# Mutating an antibody Fv against a T9SS type A sorting domain

The target was a T9SS type A sorting domain-containing protein from Hydrotalea.

Target sequence: MFPNPVRASLTIQLPDSIHLSNTFITITNLDGRRIITLHPNSLSPLISTTHWAAGMYLVTIYEGTKKIAVQQIIKYN

Starting Fv, with heavy (HC) and light (LC) chains each numbered sequentially: VH: QVQLVESGGGLVKPGGSLRLSCAASGFTFSLFSMTWIRQAPGQGLEWVSYISNEGELIYYADSVKGRFTISRDNAKNSLFLQMNSLRVEDTAVYYCARLASTGAFAVWGQGTTVTVSS VL: DIQMTQSPSSLSASVGDRVTITCRASQSIGTLLNWYQQKPGKAPKLLIYAASSLQSGVPSRFSGSGSGTDFTLTISSLQPEDFATYYCQQFDSKGRFTFGQGTRLEIK

Structure prediction before any mutation:
Amino acid sequence: MFPNPVRASLTIQLPDSIHLSNTFITITNLDGRRIITLHPNSLSPLISTTHWAAGMYLVTIYEGTKKIAVQQIIKYN
Amino acid sequence: QVQLVESGGGLVKPGGSLRLSCAASGFTFSLFSMTWIRQAPGQGLEWVSYISNEGELIYYADSVKGRFTISRDNAKNSLFLQMNSLRVEDTAVYYCARLASTGAFAVWGQGTTVTVSS
Amino acid sequence: DIQMTQSPSSLSASVGDRVTITCRASQSIGTLLNWYQQKPGKAPKLLIYAASSLQSGVPSRFSGSGSGTDFTLTISSLQPEDFATYYCQQFDSKGRFTFGQGTRLEIK
């Protein structure tokens, strides 16, 4: 996932082997509040972050019920 | 009332082991990332380890990597630090702290003292 | 890794003085810089988060400023209870947290 830190946008690179129809991505802040759930339609989804508050976020990638990646990212103003 | 209480400190010889515990109350523990932070006698604050709210993301300071293991039990509102292969330089007060989205620590325990001495 | 350097390491001042403590990061950290006060035998207390935001319950004589690499904690009129050690702290995208070495503020 890049860039990290982010300012305006985040690109998430998914494995070539993933089944996109069964994939979703959650983004939560570290206070536990989920801010986005999205279902990607490409292997490299781009997410606007311009309206995110500066701070720490967790990005979790799911295939079905399986968590396949978790990464911490930092948003700068 | 939000509270963190550490326990498990004590005197141990070099090469020994201790397990620290941190009991959380007054908030939904499973929503928050947690950390251990230590302070050697007369010294500054040193971050030790981080664990995400569900335990899938874990980081260690280089000084403890391979020797310490952070874990949590969300059903018991508890955070742990397993400390193996202890060294004299691990002597410190160990704090658990709750991480906020700003990367700050507004909630700390009182600390538990670990002394590593022959 | 990002290093944090505080200045001064120690400082003597009188009640009523204006006190300034600085913190410098080895790389830009935006505004994600936090300040703590610690008294002997006690856990640190958060004063300022996100460079300039005052934590709830902290007196308004405390203020923070800065962005990028240079940050300042200011106490506008020093009180007897403000004699303590002060730490800055940042976190990076690799999950590491770094504290400055501390500034000990002593009564003159």

All structures and binding effects described here were predicted by computation, not measured.

## 1. HC Y59W + LC I29F

HC Y59W + LC I29F probably left the binder holding the target less tightly. In CDR-L1, the phenylalanine packed against target Y76, which isoleucine had only grazed. In CDR-H2, however, the tryptophan lost the faint contact of HC Y59 with target Q72. The added aromatic packing was apparently not enough, and the starting design remained the running best.

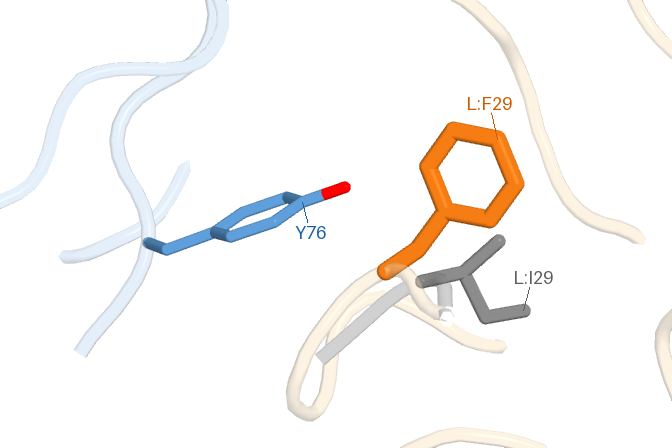
LC I29F beside target Y76, with the old side chain gray, the new one orange and the target blue. Here and below, any dashes link polar atoms that lie close in one sampled model; the text counts only contacts that most of the models share.

## 2. HC Y50W + LC I29V

With HC Y50W + LC I29V, predicted affinity went up. HC Y50, in CDR-H2, had hydrogen-bonded to target Q72, whereas tryptophan packed against both Q72 and M56 of the target. LC V29 merely brushed target Y76, as before. A broad ring covering the methionine was the likelier source of the gain, though it was not tested alone. This mutant became the running best.

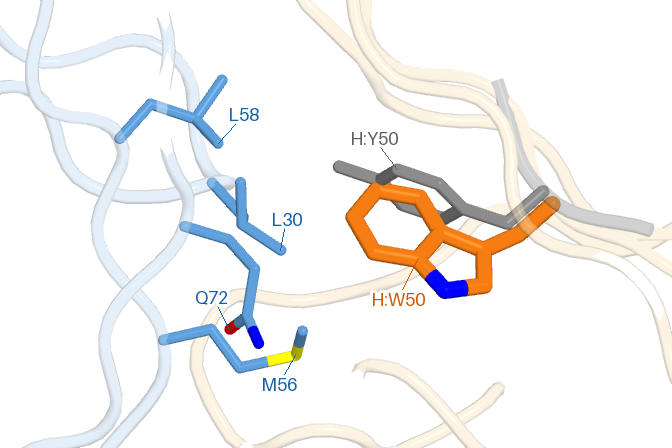
HC Y50W with target L30, M56, L58 and Q72.

## 3. HC F32A + HC G103L

Here is what HC F32A + HC G103L did in the model: it lowered affinity sharply. Alanine in CDR-H1 gave up the phenylalanine's packing on target D31. Leucine in CDR-H3 pressed against target G55 and M56, where glycine had hardly touched, but HC L99 and LC F97 both lost their hold on that methionine. The leucine may have crowded an already occupied space. Both mutations were discarded.

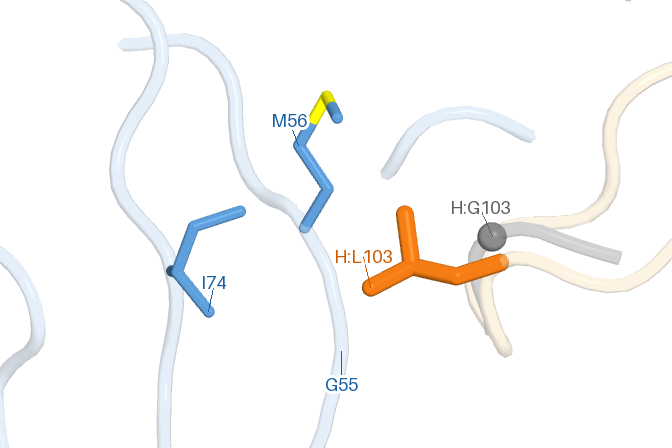
HC G103L with target G55, M56 and I74.

## 4. HC E56D + LC F91I

The HC E56D + LC F91I complex was predicted to be tighter than the running best. The shorter acid in CDR-H2 kept its salt bridge to target K67 and its contact with target V70, and also packed against the lysine. Isoleucine in CDR-L3 retained target M56 and I74 while releasing G55.

Elsewhere, HC W50 reached target L30, and LC S28 and LC S93 gained backbone hydrogen bonds to target Y76 and N4, respectively. The smaller side chains may have let the Fv settle closer. Both were carried forward.

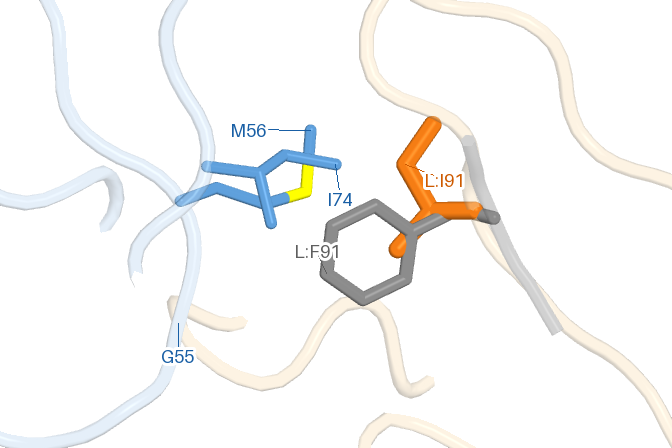
LC F91I with target G55, M56 and I74.

## 5. HC S101D + LC G30S

When HC S101D + LC G30S was introduced, predicted binding declined. HC S101, in CDR-H3, had hydrogen-bonded to target D31 through both side chain and backbone. Aspartate lost those bonds and put like charges close together, while HC W50 slipped off target L30. These costs seemed to outweigh gains in CDR-L1, where LC S30 packed on target Y76 and both it and LC T31 hydrogen-bonded to target N77. The running best stood.

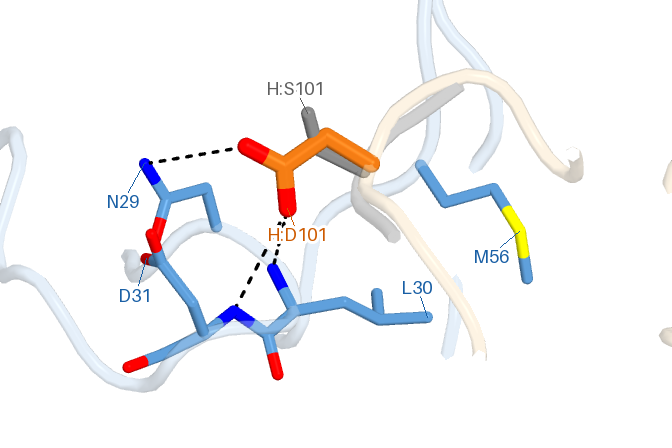
HC S101D with target N29, L30, D31 and M56.

## 6. LC T31S + LC L32F + LC K94Y

LC T31S + LC L32F + LC K94Y probably weakened binding a great deal. In CDR-L1, phenylalanine added target I74 and K75 to the leucine's contacts with target A54, G55 and Y76, while LC S31 made no lasting contact. LC Y94, like the lysine, only skimmed target Q72.

However, LC S28 and LC G95 lost their backbone hydrogen bonds to target Y76 and Q72, and LC F97 left target M56. The larger ring may have wedged the light chain away. None of the three was kept.

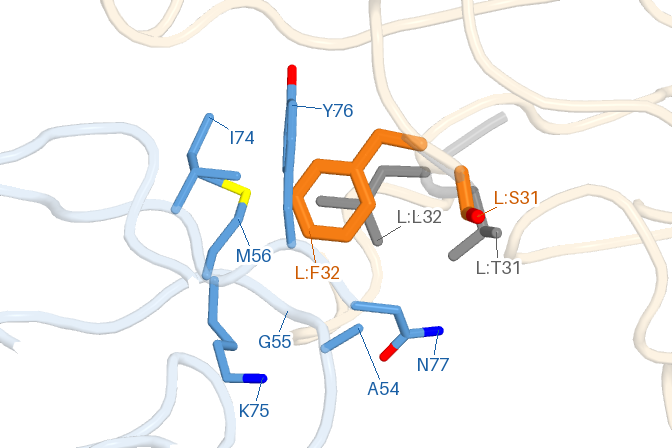
LC L32F + LC T31S with target A54, G55, M56 and I74 through N77.

## 7. HC G103A + LC D92E + LC G95D

For HC G103A + LC D92E + LC G95D, predicted affinity fell steeply. HC A103 packed on target M56, and LC E92 stayed peripheral. In CDR-L3, LC D95 packed on target Q72 but lost the glycine's backbone hydrogen bond to it. The bonds from LC S28 and LC S93 to target Y76 and N4 also disappeared. Glycine permits close approaches and unusual backbone angles, so either glycine replacement could have disturbed the fit. The mutant was dropped.

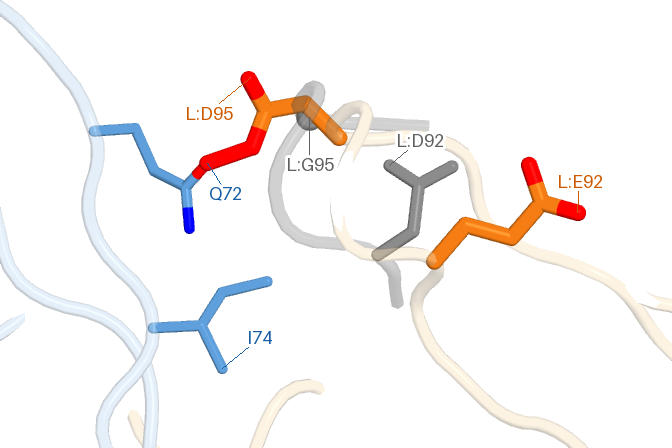
LC G95D + LC D92E with target Q72 and I74.

## 8. HC D56N + LC D92S

The modelled effect of HC D56N + LC D92S was lower affinity. Asparagine kept the contact with target V70 but, having no charge, lost the salt bridge to target K67. Neighbouring HC L57 also let go of target Q71. Since LC position 92 only brushed target Q72 and I74 either way, the missing charge was the most plausible cause. Both aspartates stayed.

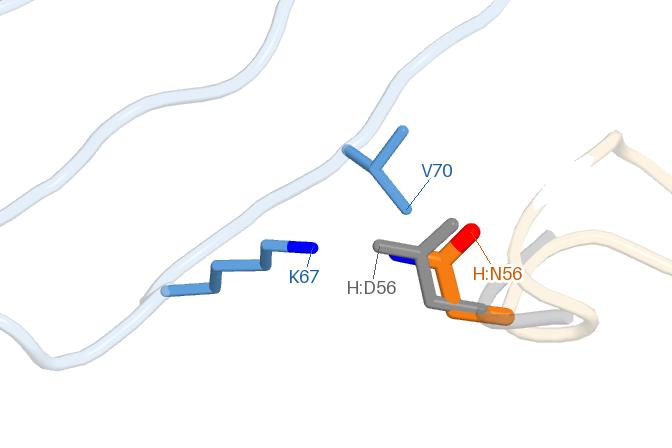
HC D56N with target K67 and V70.

## 9. LC S28G + LC T31S

The LC S28G + LC T31S mutant was predicted to bind about as tightly as the running best. Glycine lost the backbone hydrogen bond to target Y76, and LC S31 grazed target A54 and N77 just as threonine had. This edge of CDR-L1 therefore seemed tolerant, which also made LC T31S an unlikely main cause of the drop in mutant 6. The running best was unchanged.

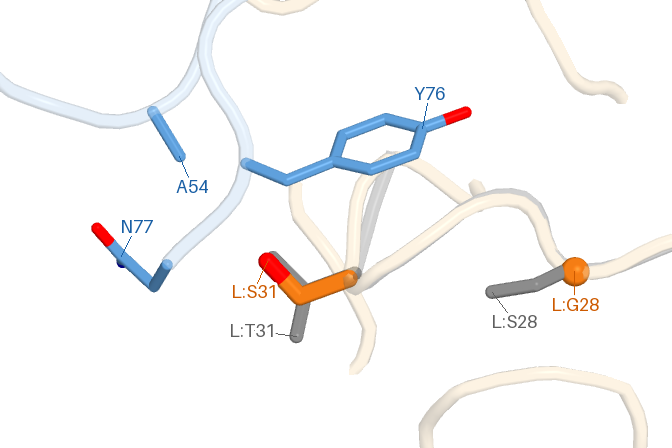
LC T31S + LC S28G with target A54, Y76 and N77.

## 10. HC N53R + LC I91T

Once HC N53R + LC I91T was added, computed binding weakened. Arginine reached from CDR-H2 to target T28 and G32, hydrogen-bonding to the latter's backbone, but HC F32 lost its packing on target D31. LC T91 still met target M56 and I74, though a smaller, polar side chain probably suited these hydrophobic partners less well. Either change could have been responsible, and neither was retained.

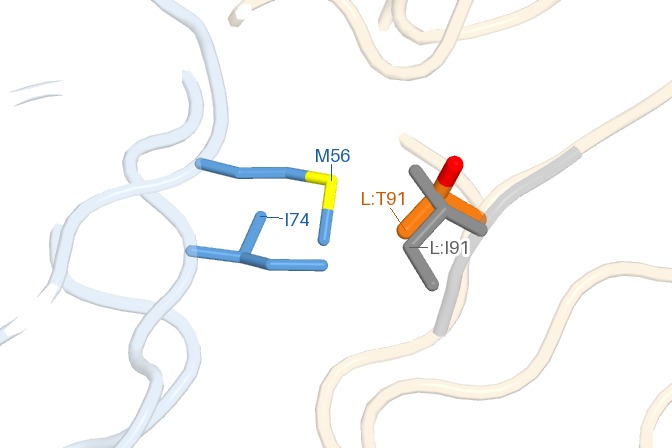
LC I91T with target M56 and I74.

## 11. HC E54R + HC Y59L + LC V29L

HC E54R + HC Y59L + LC V29L most likely left binding far weaker. The charge reversal in CDR-H2 removed a salt bridge to target K67 and placed arginine near target R34, where repulsion would be expected. HC L59 lost the tyrosine's packing on target Q72, while LC L29 remained marginal. HC W50 and LC G95 also lost target Q72, and HC L99 lost target M56, suggesting a disturbance across the interface. The running best stood.

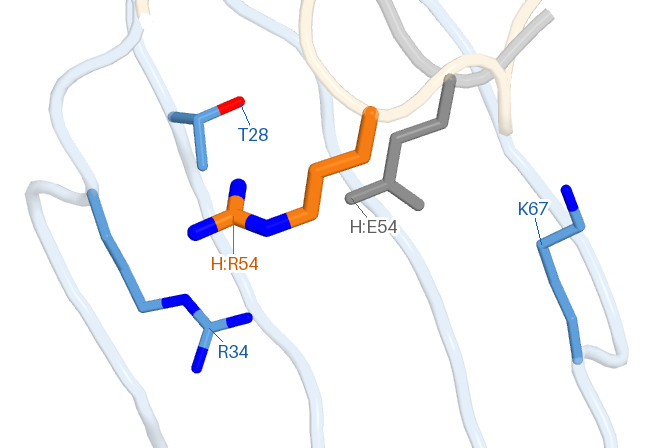
HC E54R with target T28, R34 and K67.

## 12. HC S33F + HC S101H

With HC S33F + HC S101H, predicted affinity went down. Phenylalanine in CDR-H1 added target L58 to the serine's contact with target L30. Histidine spread over target G55, M56 and Y57 and made new hydrogen bonds to the target backbone, but, like aspartate earlier, forfeited those to target D31. HC W50 lost target L30 and M56, and LC F97 also lost the methionine. The new bulk appeared to displace better contacts, and both serines stayed.

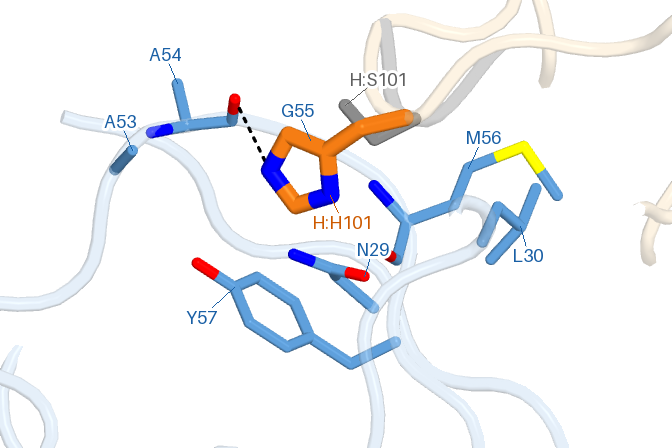
HC S101H with target N29, L30 and A53 through Y57.

## 13. HC F32R + LC S53N + LC K94R

Here is what HC F32R + LC S53N + LC K94R did to predicted affinity: it raised it. Arginine in CDR-H1 preserved the packing on target D31 and added a salt bridge. LC position 53, in CDR-L2, had no stable contact before or after, and LC R94 only skimmed target Q72. The new charge pair was the likeliest explanation, although it was not isolated. All three mutations entered the running best.

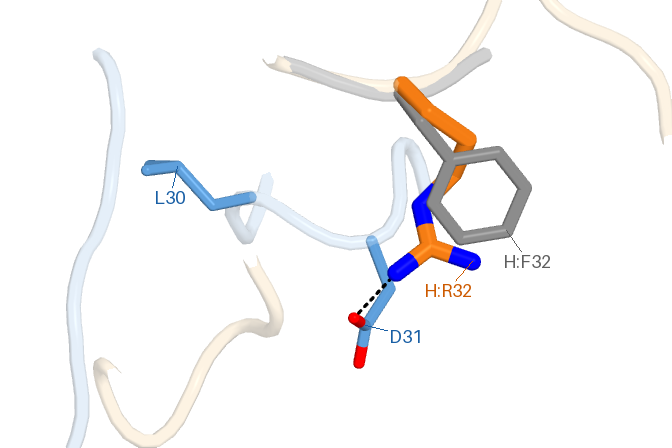
HC F32R with target L30 and D31.

## 14. HC R32K + HC L57R

The HC R32K + HC L57R complex was modelled as weaker than the running best. Despite its positive charge, lysine lost the salt bridge and scarcely reached target D31, perhaps for want of arginine's length and broad guanidinium group. In CDR-H2, HC L57 had lain along target V70, Q71 and Q72, whereas arginine kept only the valine. Both mutations shed contacts, and neither was carried forward.

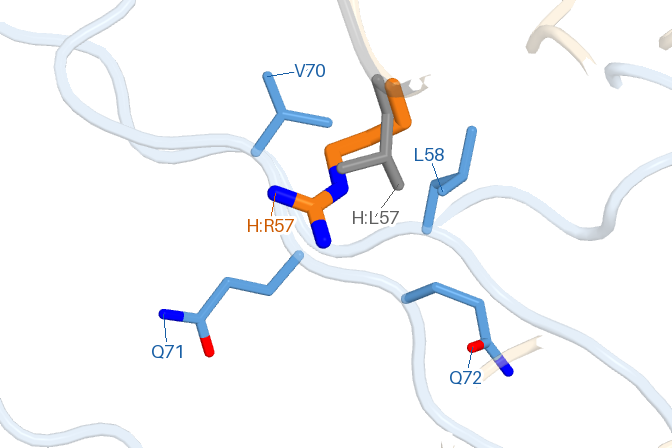
HC L57R with target L58, V70, Q71 and Q72.

## 15. HC S33V + HC S52W + HC G103V

When HC S33V + HC S52W + HC G103V was introduced, predicted binding declined sharply. Tryptophan in CDR-H2 packed on target L30, M56, Y57 and L58, HC V103 met target G55, and HC V33 stayed marginal. Despite further new contacts elsewhere, HC R32 lost its packing on target D31, HC W50 on target L30, and HC L99 on target M56. Crowding was again a plausible cause, and the mutant was dropped.

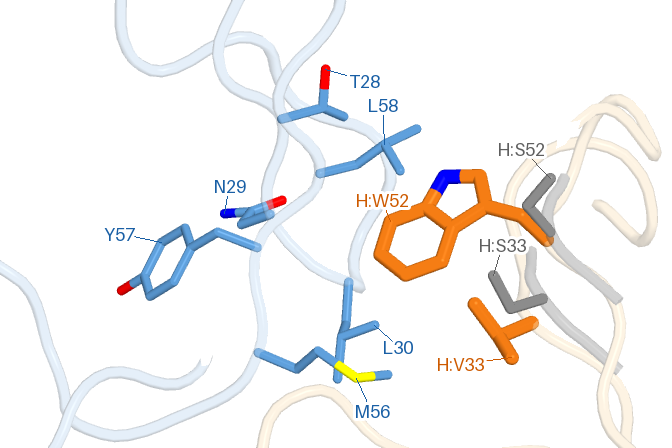
HC S52W + HC S33V with target T28, N29, L30, M56, Y57 and L58.

## The final design

Mutant 13 was the best overall, with a confidently modelled interface and far better predicted binding than the start. It carried HC F32R + HC Y50W + HC E56D and LC I29V + LC S53N + LC F91I + LC K94R.

Final sequence: VH: QVQLVESGGGLVKPGGSLRLSCAASGFTFSLRSMTWIRQAPGQGLEWVSWISNEGDLIYYADSVKGRFTISRDNAKNSLFLQMNSLRVEDTAVYYCARLASTGAFAVWGQGTTVTVSS VL: DIQMTQSPSSLSASVGDRVTITCRASQSVGTLLNWYQQKPGKAPKLLIYAASNLQSGVPSRFSGSGSGTDFTLTISSLQPEDFATYYCQQIDSRGRFTFGQGTRLEIK

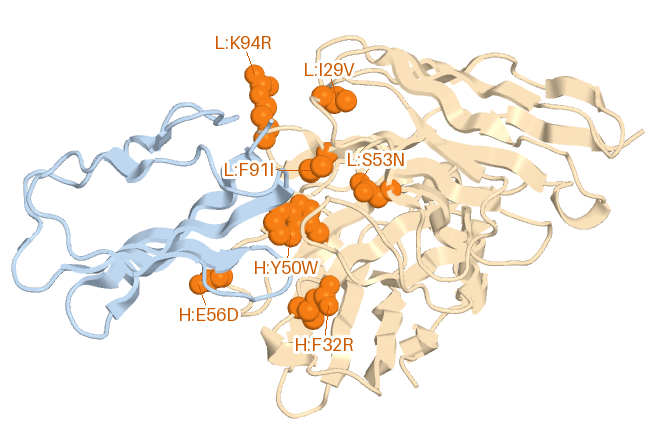
The final complex, with the target pale blue, the binder pale orange and the mutated side chains as orange spheres.

## What this target wants

The predictions favored snug hydrophobic packing around target M56, supplied by HC W50, HC L99, LC I91 and LC F97, and extending to target L30 and I74. Medium-sized aliphatic side chains suited the flanks, with HC L57 along target V70 to Q72 and LC L32 against target A54, G55 and Y76.

Around this core, they favored complementary polar groups: acids at HC 54 and HC 56 for target K67, and arginine at HC 32 plus a small hydrogen-bonding serine at HC 101 for target D31. LC G95 and LC S93 added backbone hydrogen bonds to target Q72 and N4.

They disfavored like charges near target D31 or R34, loss of the salt bridges, and extra bulk that displaced existing contacts. Every mutant that replaced HC G103 fared far worse, although each carried other mutations too. New contacts were a poor guide by themselves, and the favored designs were those that added them while keeping the packing around target M56 intact.